# Designing a nanobody against a cyanobacterial transcriptional regulator

The target is a transcriptional regulator from Cyanobacteriota: MKEMKMPTSDSYRESLIESLKDAEHAGGFIGAILEEKDPEPALLRNAIRKVIEARIRMNALSESAKEHHEKLDKMLTESGGSEIYCLVELLEALGFKLEITVADPEWSADSESTDFGESELSPEPANL

The starting nanobody, numbered sequentially rather than by an antibody scheme: QVQLVESGGGLVQAGDSLRLSCAASGRTSGVYLMGWFRQAPGKERERVASIITFDGRTDYADSVKGRFTISRDNAKRTLYLQMNTLKPEDTAVYYCAADYAMIRDYWGQGTQVTVSS

Modelled complex:
């Protein structure tokens, strides 16, 4: 085999996936993708796949997340998420900004040896 | 369509510094990851440094950590690699790369860096 390989981006994509193990960074990444004004059809699908891969590497992808991802991935493959992008544009026109933040402190698994008394944060269920 | 043009390569002596530039043009708004790669003759291509465009996080190969710095101009169309304390082992063709929308890679034609003893 003739191995005069052209340089590829594969190795620095590994650096991206490693950075996405940080949950705050992963949320910011998805948010930035959703702000794209002229997204390529596969953009959102591929961005989500990178976040999912990071979770798999952490052994932190729940069965529920896996099932939701499989369903969403098929839909994004077909549509590119056009309704999602349309919603983002509407929200911005209405004066809102969509942001994706970590909802559950347990995802960060505080390694500072805090005495577990401080992870919950007042999600009192609102009366529906 | 992203186009990348490297410049700044040349012949220098060990211990010297050199700054590479990569001018990006075309549809650059969809670029979320950029980097510098290098390939010495007879060797496999290796990542030198990378930068994530939306928040500026960087990563470096161990062989260059502390000596090389990747950065982007605030105008966002030029990527830099500052190479300090150059060694003969840094001799290679250096390539700028951009990952467009995580679906397509664009590469420059490369710029030669030669570090003599």
């Amino acid at each position: 085999m003739k191995e005069m390989k052209m340089p590829t981006s594969d190795s620095y994509r590994e650096s991206l996936i490693e950075s996405l193990k940080d949950a705050e960074h992963a949320g910011g990444f998805i948010g930035a993708i959703l702000e794209e004004k002229d997204p390529e059809p596969a953009l959102l699908r591929n961005a989500i796949r990178k976040v999912i891969e990071a979770r798999i590497r952490m052994n932190a992808l729940s069965e529920s997340a896996k099932e939701h991802h499989e369903k969403l991935d098929k839909m994004l493959t077909e549509s590119g998420g056009s309704e999602i992008y349309c919603l983002v544009e509407l929200l911005e026109a209405l004066g809102f900004k969509l942001e994706i933040t970590v909802a559950d402190p347990e995802w960060s698994a505080d390694s500072e040896s805090t005495d577990f008394g401080e992870s919950e944060l007042s999600p009192e269920p609102a009366n529906l | 369509q992203v186009q990348l043009v490297e410049s700044g390569g040349g012949l220098v002596q060990a211990g010297d510094s050199l700054r590479l530039s990569c001018a990006a043009s075309g549809r650059t708004s969809g670029v979320y990851l950029m980097g510098w790669f290098r390939q010495a003759p007879g060797k496999e291509r290796e990542r030198v440094a990378s930068i994530i465009t939306f928040d500026g996080r960087t990563d470096y190969a161990d062989s260059v950590k502390g000596r090389f710095t990747i950065s982007r101009d605030n105008a966002k169309r030029t990527l830099y690699l500052q190479m300090n304390t150059l060694k003969p082992e840094d001799t290679a063709v250096y390539y700028c790369a951009a990952d467009y929308a995580m679906i397509r890679d664009y590469w420059g034609q490369g710029t030669q860096v030669t570090v003599s003893s």

All structures and binding outcomes here come from prediction, not measurement.

## The CDR loops and the target's helices

F54R renders the binder less potent at binding the target, according to the prediction. In the starting design, Phe54 of CDR2 lies against target His25, Gly28, Phe29 and Ala32. The arginine variant cannot be placed reliably, so its contacts are unknown, but a long, charged side chain probably suits this largely nonpolar helix face poorly. The starting sequence remains the incumbent, meaning the best design so far and the one each substitution is made on.

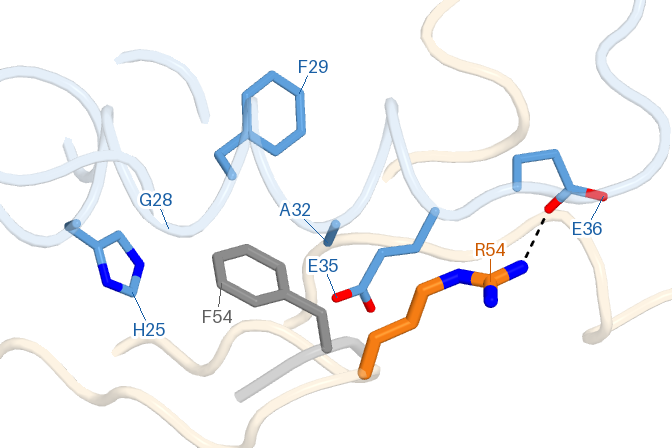
F54R beside target His25, Gly28, Phe29 and Ala32, with the old side chain gray, the new one orange and target residues blue. The close-ups each come from a single predicted structure, whose polar contacts are dashed; the discussion ignores those that don't recur across predictions.

The binder is altered by Y100R. Its predicted grip is thereby loosened a great deal, and the substitution is dropped. Tyr100 in CDR3 rests against target Glu40 and hydrogen-bonds to it. Arginine might look like a natural partner for glutamate, yet no dependable binding pose emerges. The shape of the ring may matter more here than an opposite charge.

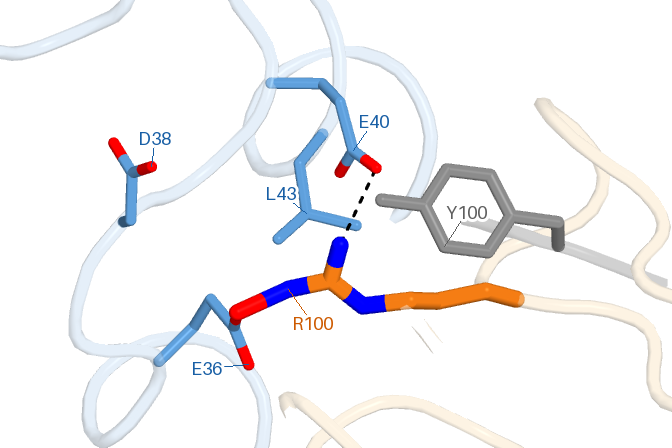
Y100R with target Glu36, Asp38, Glu40 and Leu43.

With L33V, the design is predicted to underperform the incumbent by a wide margin. Leu33 in CDR1 packs against target Tyr12, while the valine variant has no trustworthy pose to inspect. Valine is shorter and branches closer to the backbone, so it plausibly cannot fill the same space despite being hydrophobic too. Leucine stays.

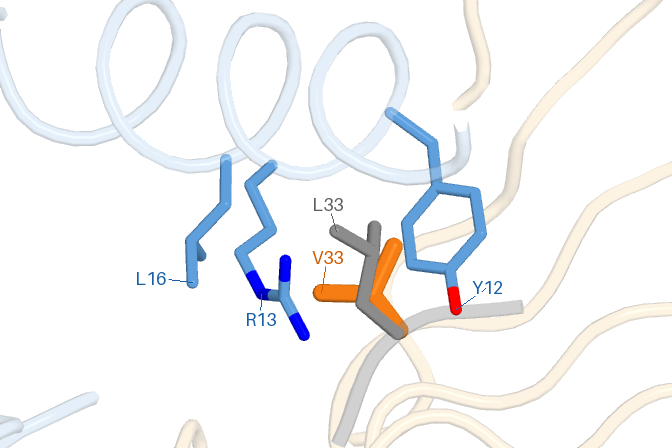
L33V with target Tyr12, Arg13 and Leu16.

## CDR2 around target Asp22 and His25

D55S renders the binder more potent in the prediction, and this design becomes the incumbent. Both aspartate and serine at this CDR2 position hydrogen-bond to target His25, and elsewhere binder Asp105 loses its hydrogen bond to target Ser9. The contacts therefore don't explain the gain. One possibility is that a neutral hydroxyl makes the same link at a lower cost in shed water than a carboxylate does.

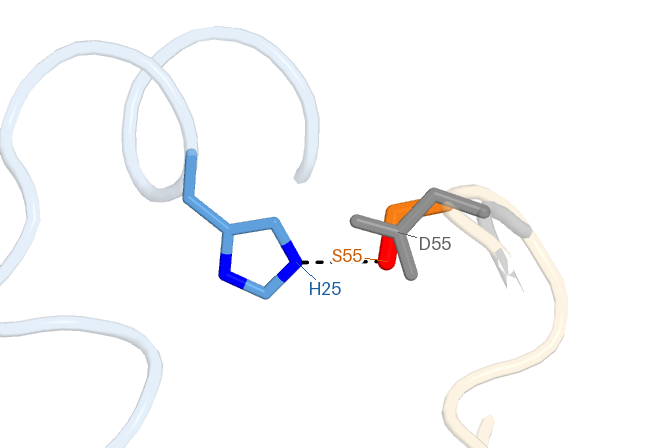
D55S next to target His25.

Next the binder is altered by R57N, and its modelled grip is greatly loosened. Arg57 in CDR2 lies against target Asp22 and His25 and forms a salt bridge with the aspartate. Asparagine only grazes target Ser19 and His25. Farther off, binder Tyr100 loses its hydrogen bond to target Glu40, and binder Trp107 leaves target Met6. Arginine's reach and charge both seem useful, and it is retained.

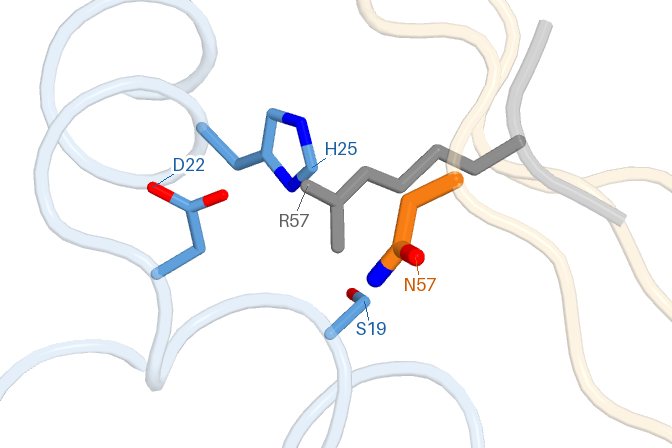
R57N with target Ser19, Asp22 and His25.

## CDR3 between the helices, CDR1 at the acidic loop

The M102F design is predicted to outperform the incumbent and takes its place. Met102 in CDR3 sits among target Leu16, Phe29, Asn46, Ala47 and Lys50. Phenylalanine keeps those neighbours and also reaches target Ile33 and Leu43, although binder Ile52 slips off target His25. The broader, stiffer ring probably fills this mostly hydrophobic space better than methionine does.

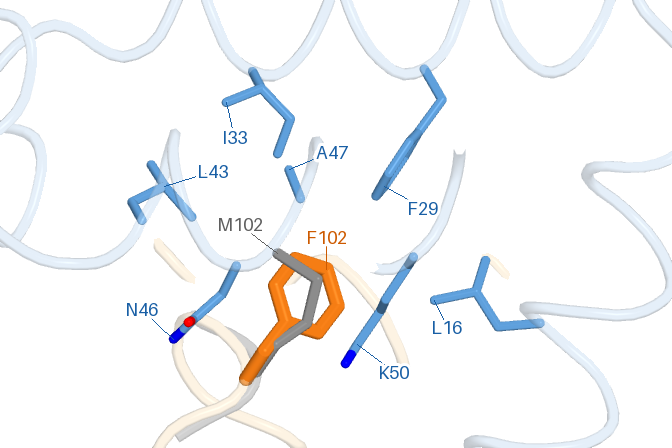
M102F among target Leu16, Phe29, Ile33, Leu43, Asn46, Ala47 and Lys50.

G30N raises the binder's predicted potency and is carried forward with D55S+M102F. Gly30 in CDR1 hardly meets target Glu36. Asn30 settles against target Glu36, Pro39 and Glu40, hydrogen-bonds to Glu36 through its own backbone, and also bonds to the target backbone at Asp38 and Glu40. Elsewhere, binder Ile52 returns to target His25, and the backbone of binder Ala101 gains a hydrogen bond to target Asn46. A loop exposes backbone groups that a helix would pair internally, which likely explains why a small amide suits this spot.

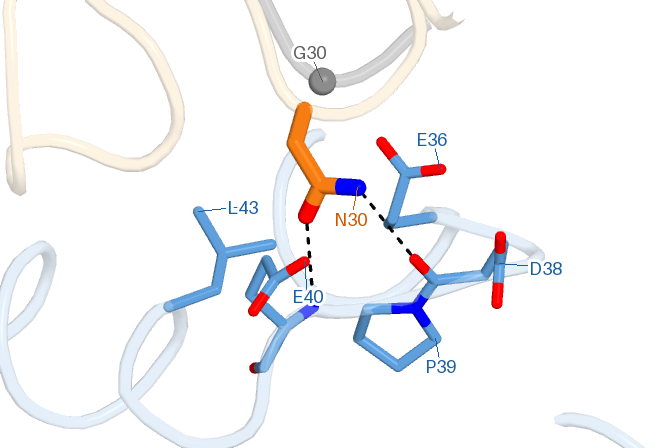
G30N with target Glu36, Asp38, Pro39 and Glu40.

The binder is altered by F102S. Its computed grip stays about as it was, so the incumbent keeps Phe102. Serine gives up the ring's hydrophobic contacts, but still touches target Asn46 and hydrogen-bonds to target Lys50. Meanwhile binder Ser29 gains a hydrogen bond to target Glu36, and binder Asp99 and Ala101 pick up packing against target Arg13 and Leu43, respectively. These gains may offset the loss, suggesting that filling the space is only one way to use this position.

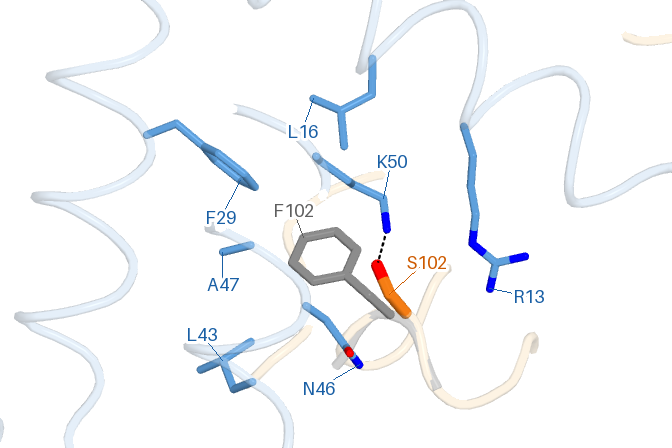
F102S with target Leu16, Phe29, Leu43, Asn46 and Lys50.

## The serines of CDR2

With S55G, the design is expected to underperform the incumbent, and Ser55 stays. Serine hydrogen-bonds to target His25, whereas glycine holds no consistent contact with the target and may also make the loop floppier. Taken with D55S, this suggests that the position is best served by a side chain that makes the bond without bringing a negative charge.

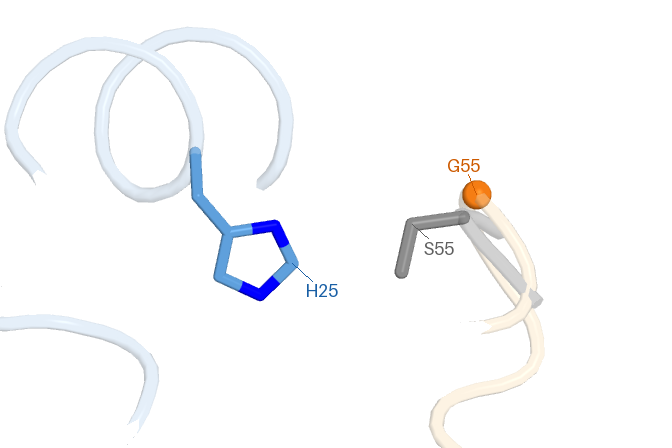
S55G next to target His25.

S50L renders the binder less potent in the model and is set aside. Ser50 in CDR2 touches target Tyr12, and leucine touches both that residue and target Ser15. The contacts alone don't account for the decline. Leucine may crowd a spot that suits a small residue, and added contact need not mean a better fit.

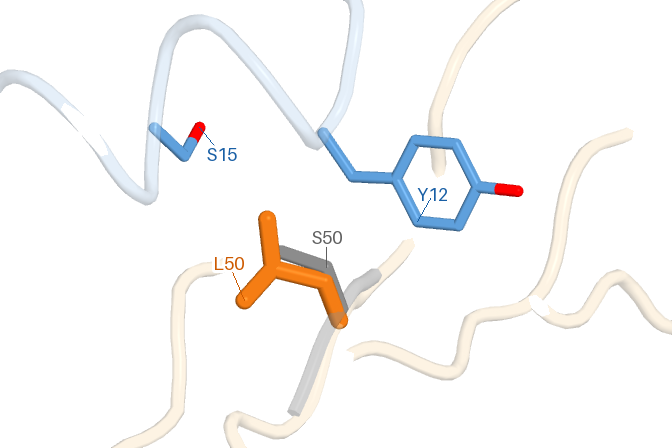
S50L with target Tyr12 and Ser15.

## The acidic loop and the helical faces

The binder is altered by N30Y, and its predicted grip is loosened sharply. Asn30 fits closely against the target loop from Glu36 to Glu40, but the tyrosine variant yields no reliable pose. Presumably the large ring can neither occupy the same niche nor reproduce the amide's bonds to the target backbone. The incumbent stands.

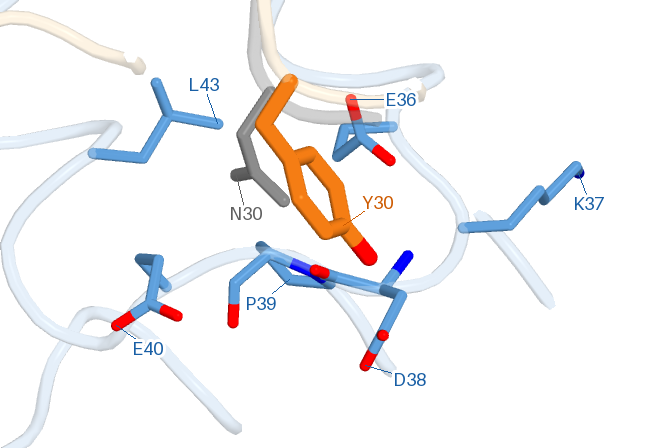
N30Y laid onto the earlier design's pose, with target Glu36, Lys37, Asp38, Pro39 and Glu40.

The N30V design is computed to fall far short of the incumbent and is discarded. Valine still touches target Glu36, but makes none of asparagine's hydrogen bonds. Binder Tyr32 also loses its bond to target Glu36, as does binder Ala101 to target Asn46, and a new bond from binder Ser29 to target Glu36 evidently doesn't compensate. Since valine is close to asparagine in size, this points to the polar amide as the important feature.

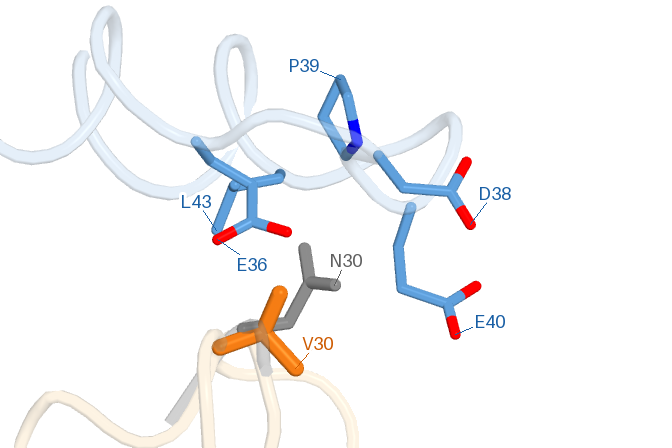
N30V with target Glu36, Asp38, Pro39 and Glu40.

D99V lowers the binder's predicted potency, so aspartate stays. Asp99 in CDR3 forms a salt bridge with target Arg13, and both packs against target Tyr12 and bonds to it through the binder backbone. Valine keeps only the packing. Binder Asp105 also loses its hydrogen bond and packing with target Tyr12, while gaining contact with target Ser9. The likely cost is a disrupted polar network around target Tyr12 and Arg13.

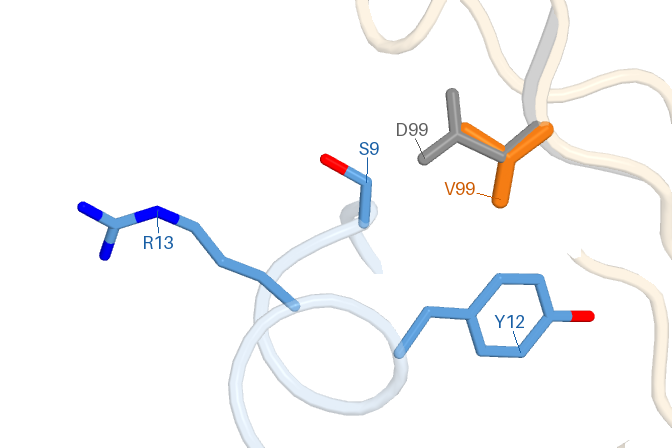
D99V with target Ser9, Tyr12 and Arg13.

The binder is altered by F54V. Its modelled grip is essentially unchanged, and the incumbent keeps Phe54. The ring spans target His25, Gly28, Phe29 and Ala32, whereas valine reaches only Ala32, a residue that binder Tyr32 now stops touching. Much of the ring's packing thus appears dispensable. Alongside F54R, this suggests that staying nonpolar matters more here than being aromatic.

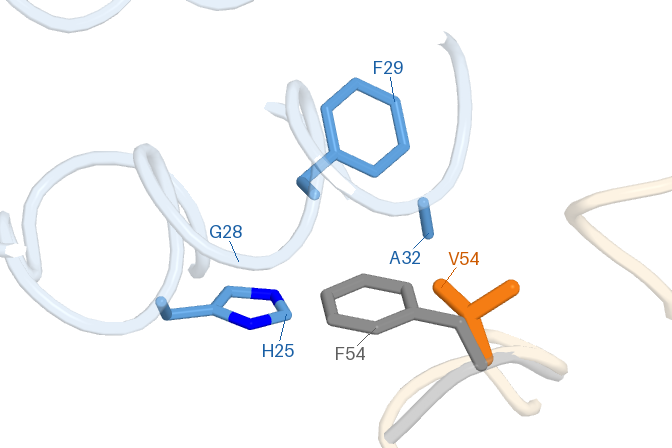
F54V with target His25, Gly28, Phe29 and Ala32.

## Along CDR1

With N30L, the design is predicted to trail the incumbent badly, and Asn30 is retained. The variant cannot be positioned with confidence, so there are no new contacts to compare with asparagine's bonds to the target loop. Leucine has roughly asparagine's shape, but its side chain cannot hydrogen-bond. That supports the inference from glycine, tyrosine and valine that the amide is what counts.

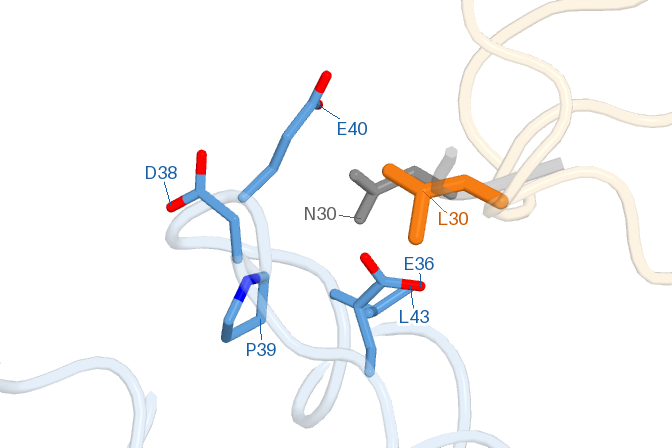
N30L with target Glu36, Asp38, Pro39 and Glu40.

Y32H renders the binder far less potent in the prediction and is not kept. Tyr32 lies against target Ala32, Ile33 and Leu43 and hydrogen-bonds to target Glu36. Histidine contacts target Phe29, Ala32 and Ile33, but misses Leu43 and the bond to Glu36. It is probably too short to link the nonpolar patch to the acidic loop as tyrosine does.

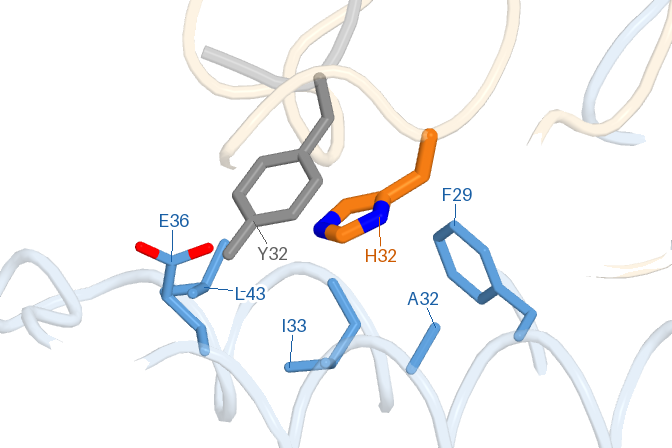
Y32H with target Phe29, Ala32, Ile33, Glu36 and Leu43.

The binder is altered by R27N, and its expected grip remains about the same. Arg27 forms salt bridges with target Asp38 and Glu40 and hydrogen-bonds to the Asp38 backbone, while asparagine merely brushes Asp38. The contacts don't explain why losing so much costs so little, though salt bridges open to water often contribute only modestly. The incumbent keeps Arg27.

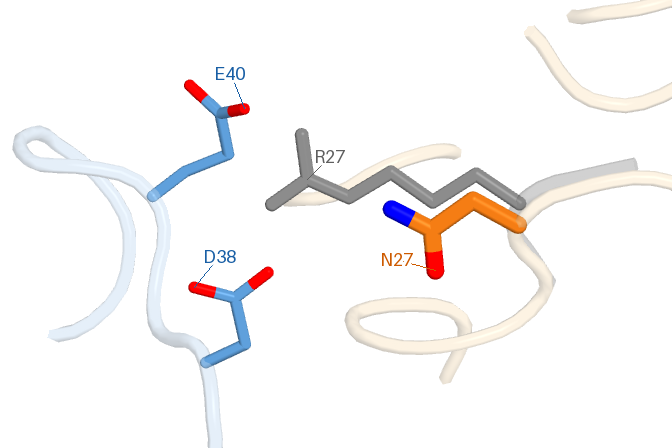
R27N with target Asp38 and Glu40.

## The whole interface

The best design overall is D55S+M102F+G30N, which is predicted to bind far better than the starting nanobody and has a confidently modelled interface.

Its sequence: QVQLVESGGGLVQAGDSLRLSCAASGRTSNVYLMGWFRQAPGKERERVASIITFSGRTDYADSVKGRFTISRDNAKRTLYLQMNTLKPEDTAVYYCAADYAFIRDYWGQGTQVTVSS

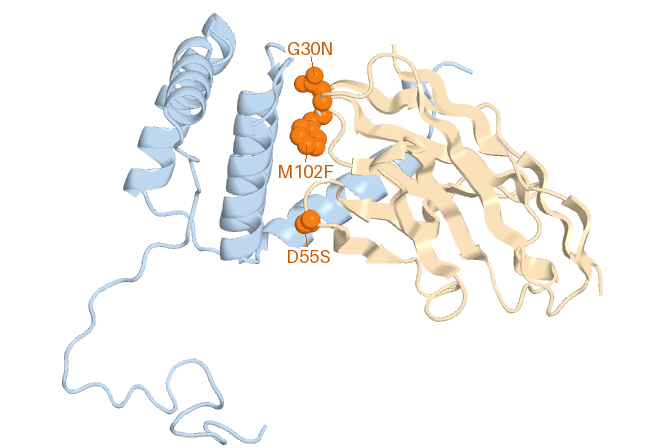
The whole final complex, with the target pale blue, the binder pale orange and the side chains of binder Asn30, Ser55 and Phe102 as orange spheres.

At the target's acidic loop, the predictions favor well-placed hydrogen bonds over positive charge. They prefer the small amide of binder Asn30 against the loop backbone, with binder Tyr32 and Tyr100 reaching target Glu36 and Glu40. Around target Tyr12 and Arg13, they favor leucine's reach at binder position 33, an acid at 99 and a small residue at 50. Near target Asp22 and His25, they favor the long, positive Arg57 and the neutral hydroxyl of Ser55 on the binder.

Other binder positions allow more freedom. Phenylalanine is preferred to methionine at 102, though serine does about as well once Asn30 is present. Valine is tolerated at 54 and asparagine at 27. The predictions disfavor arginine at 54 or 100, hydrophobic or aromatic residues at 30, shorter side chains at 32, 33 or 57, leucine at 50, valine at 99 and glycine at 55.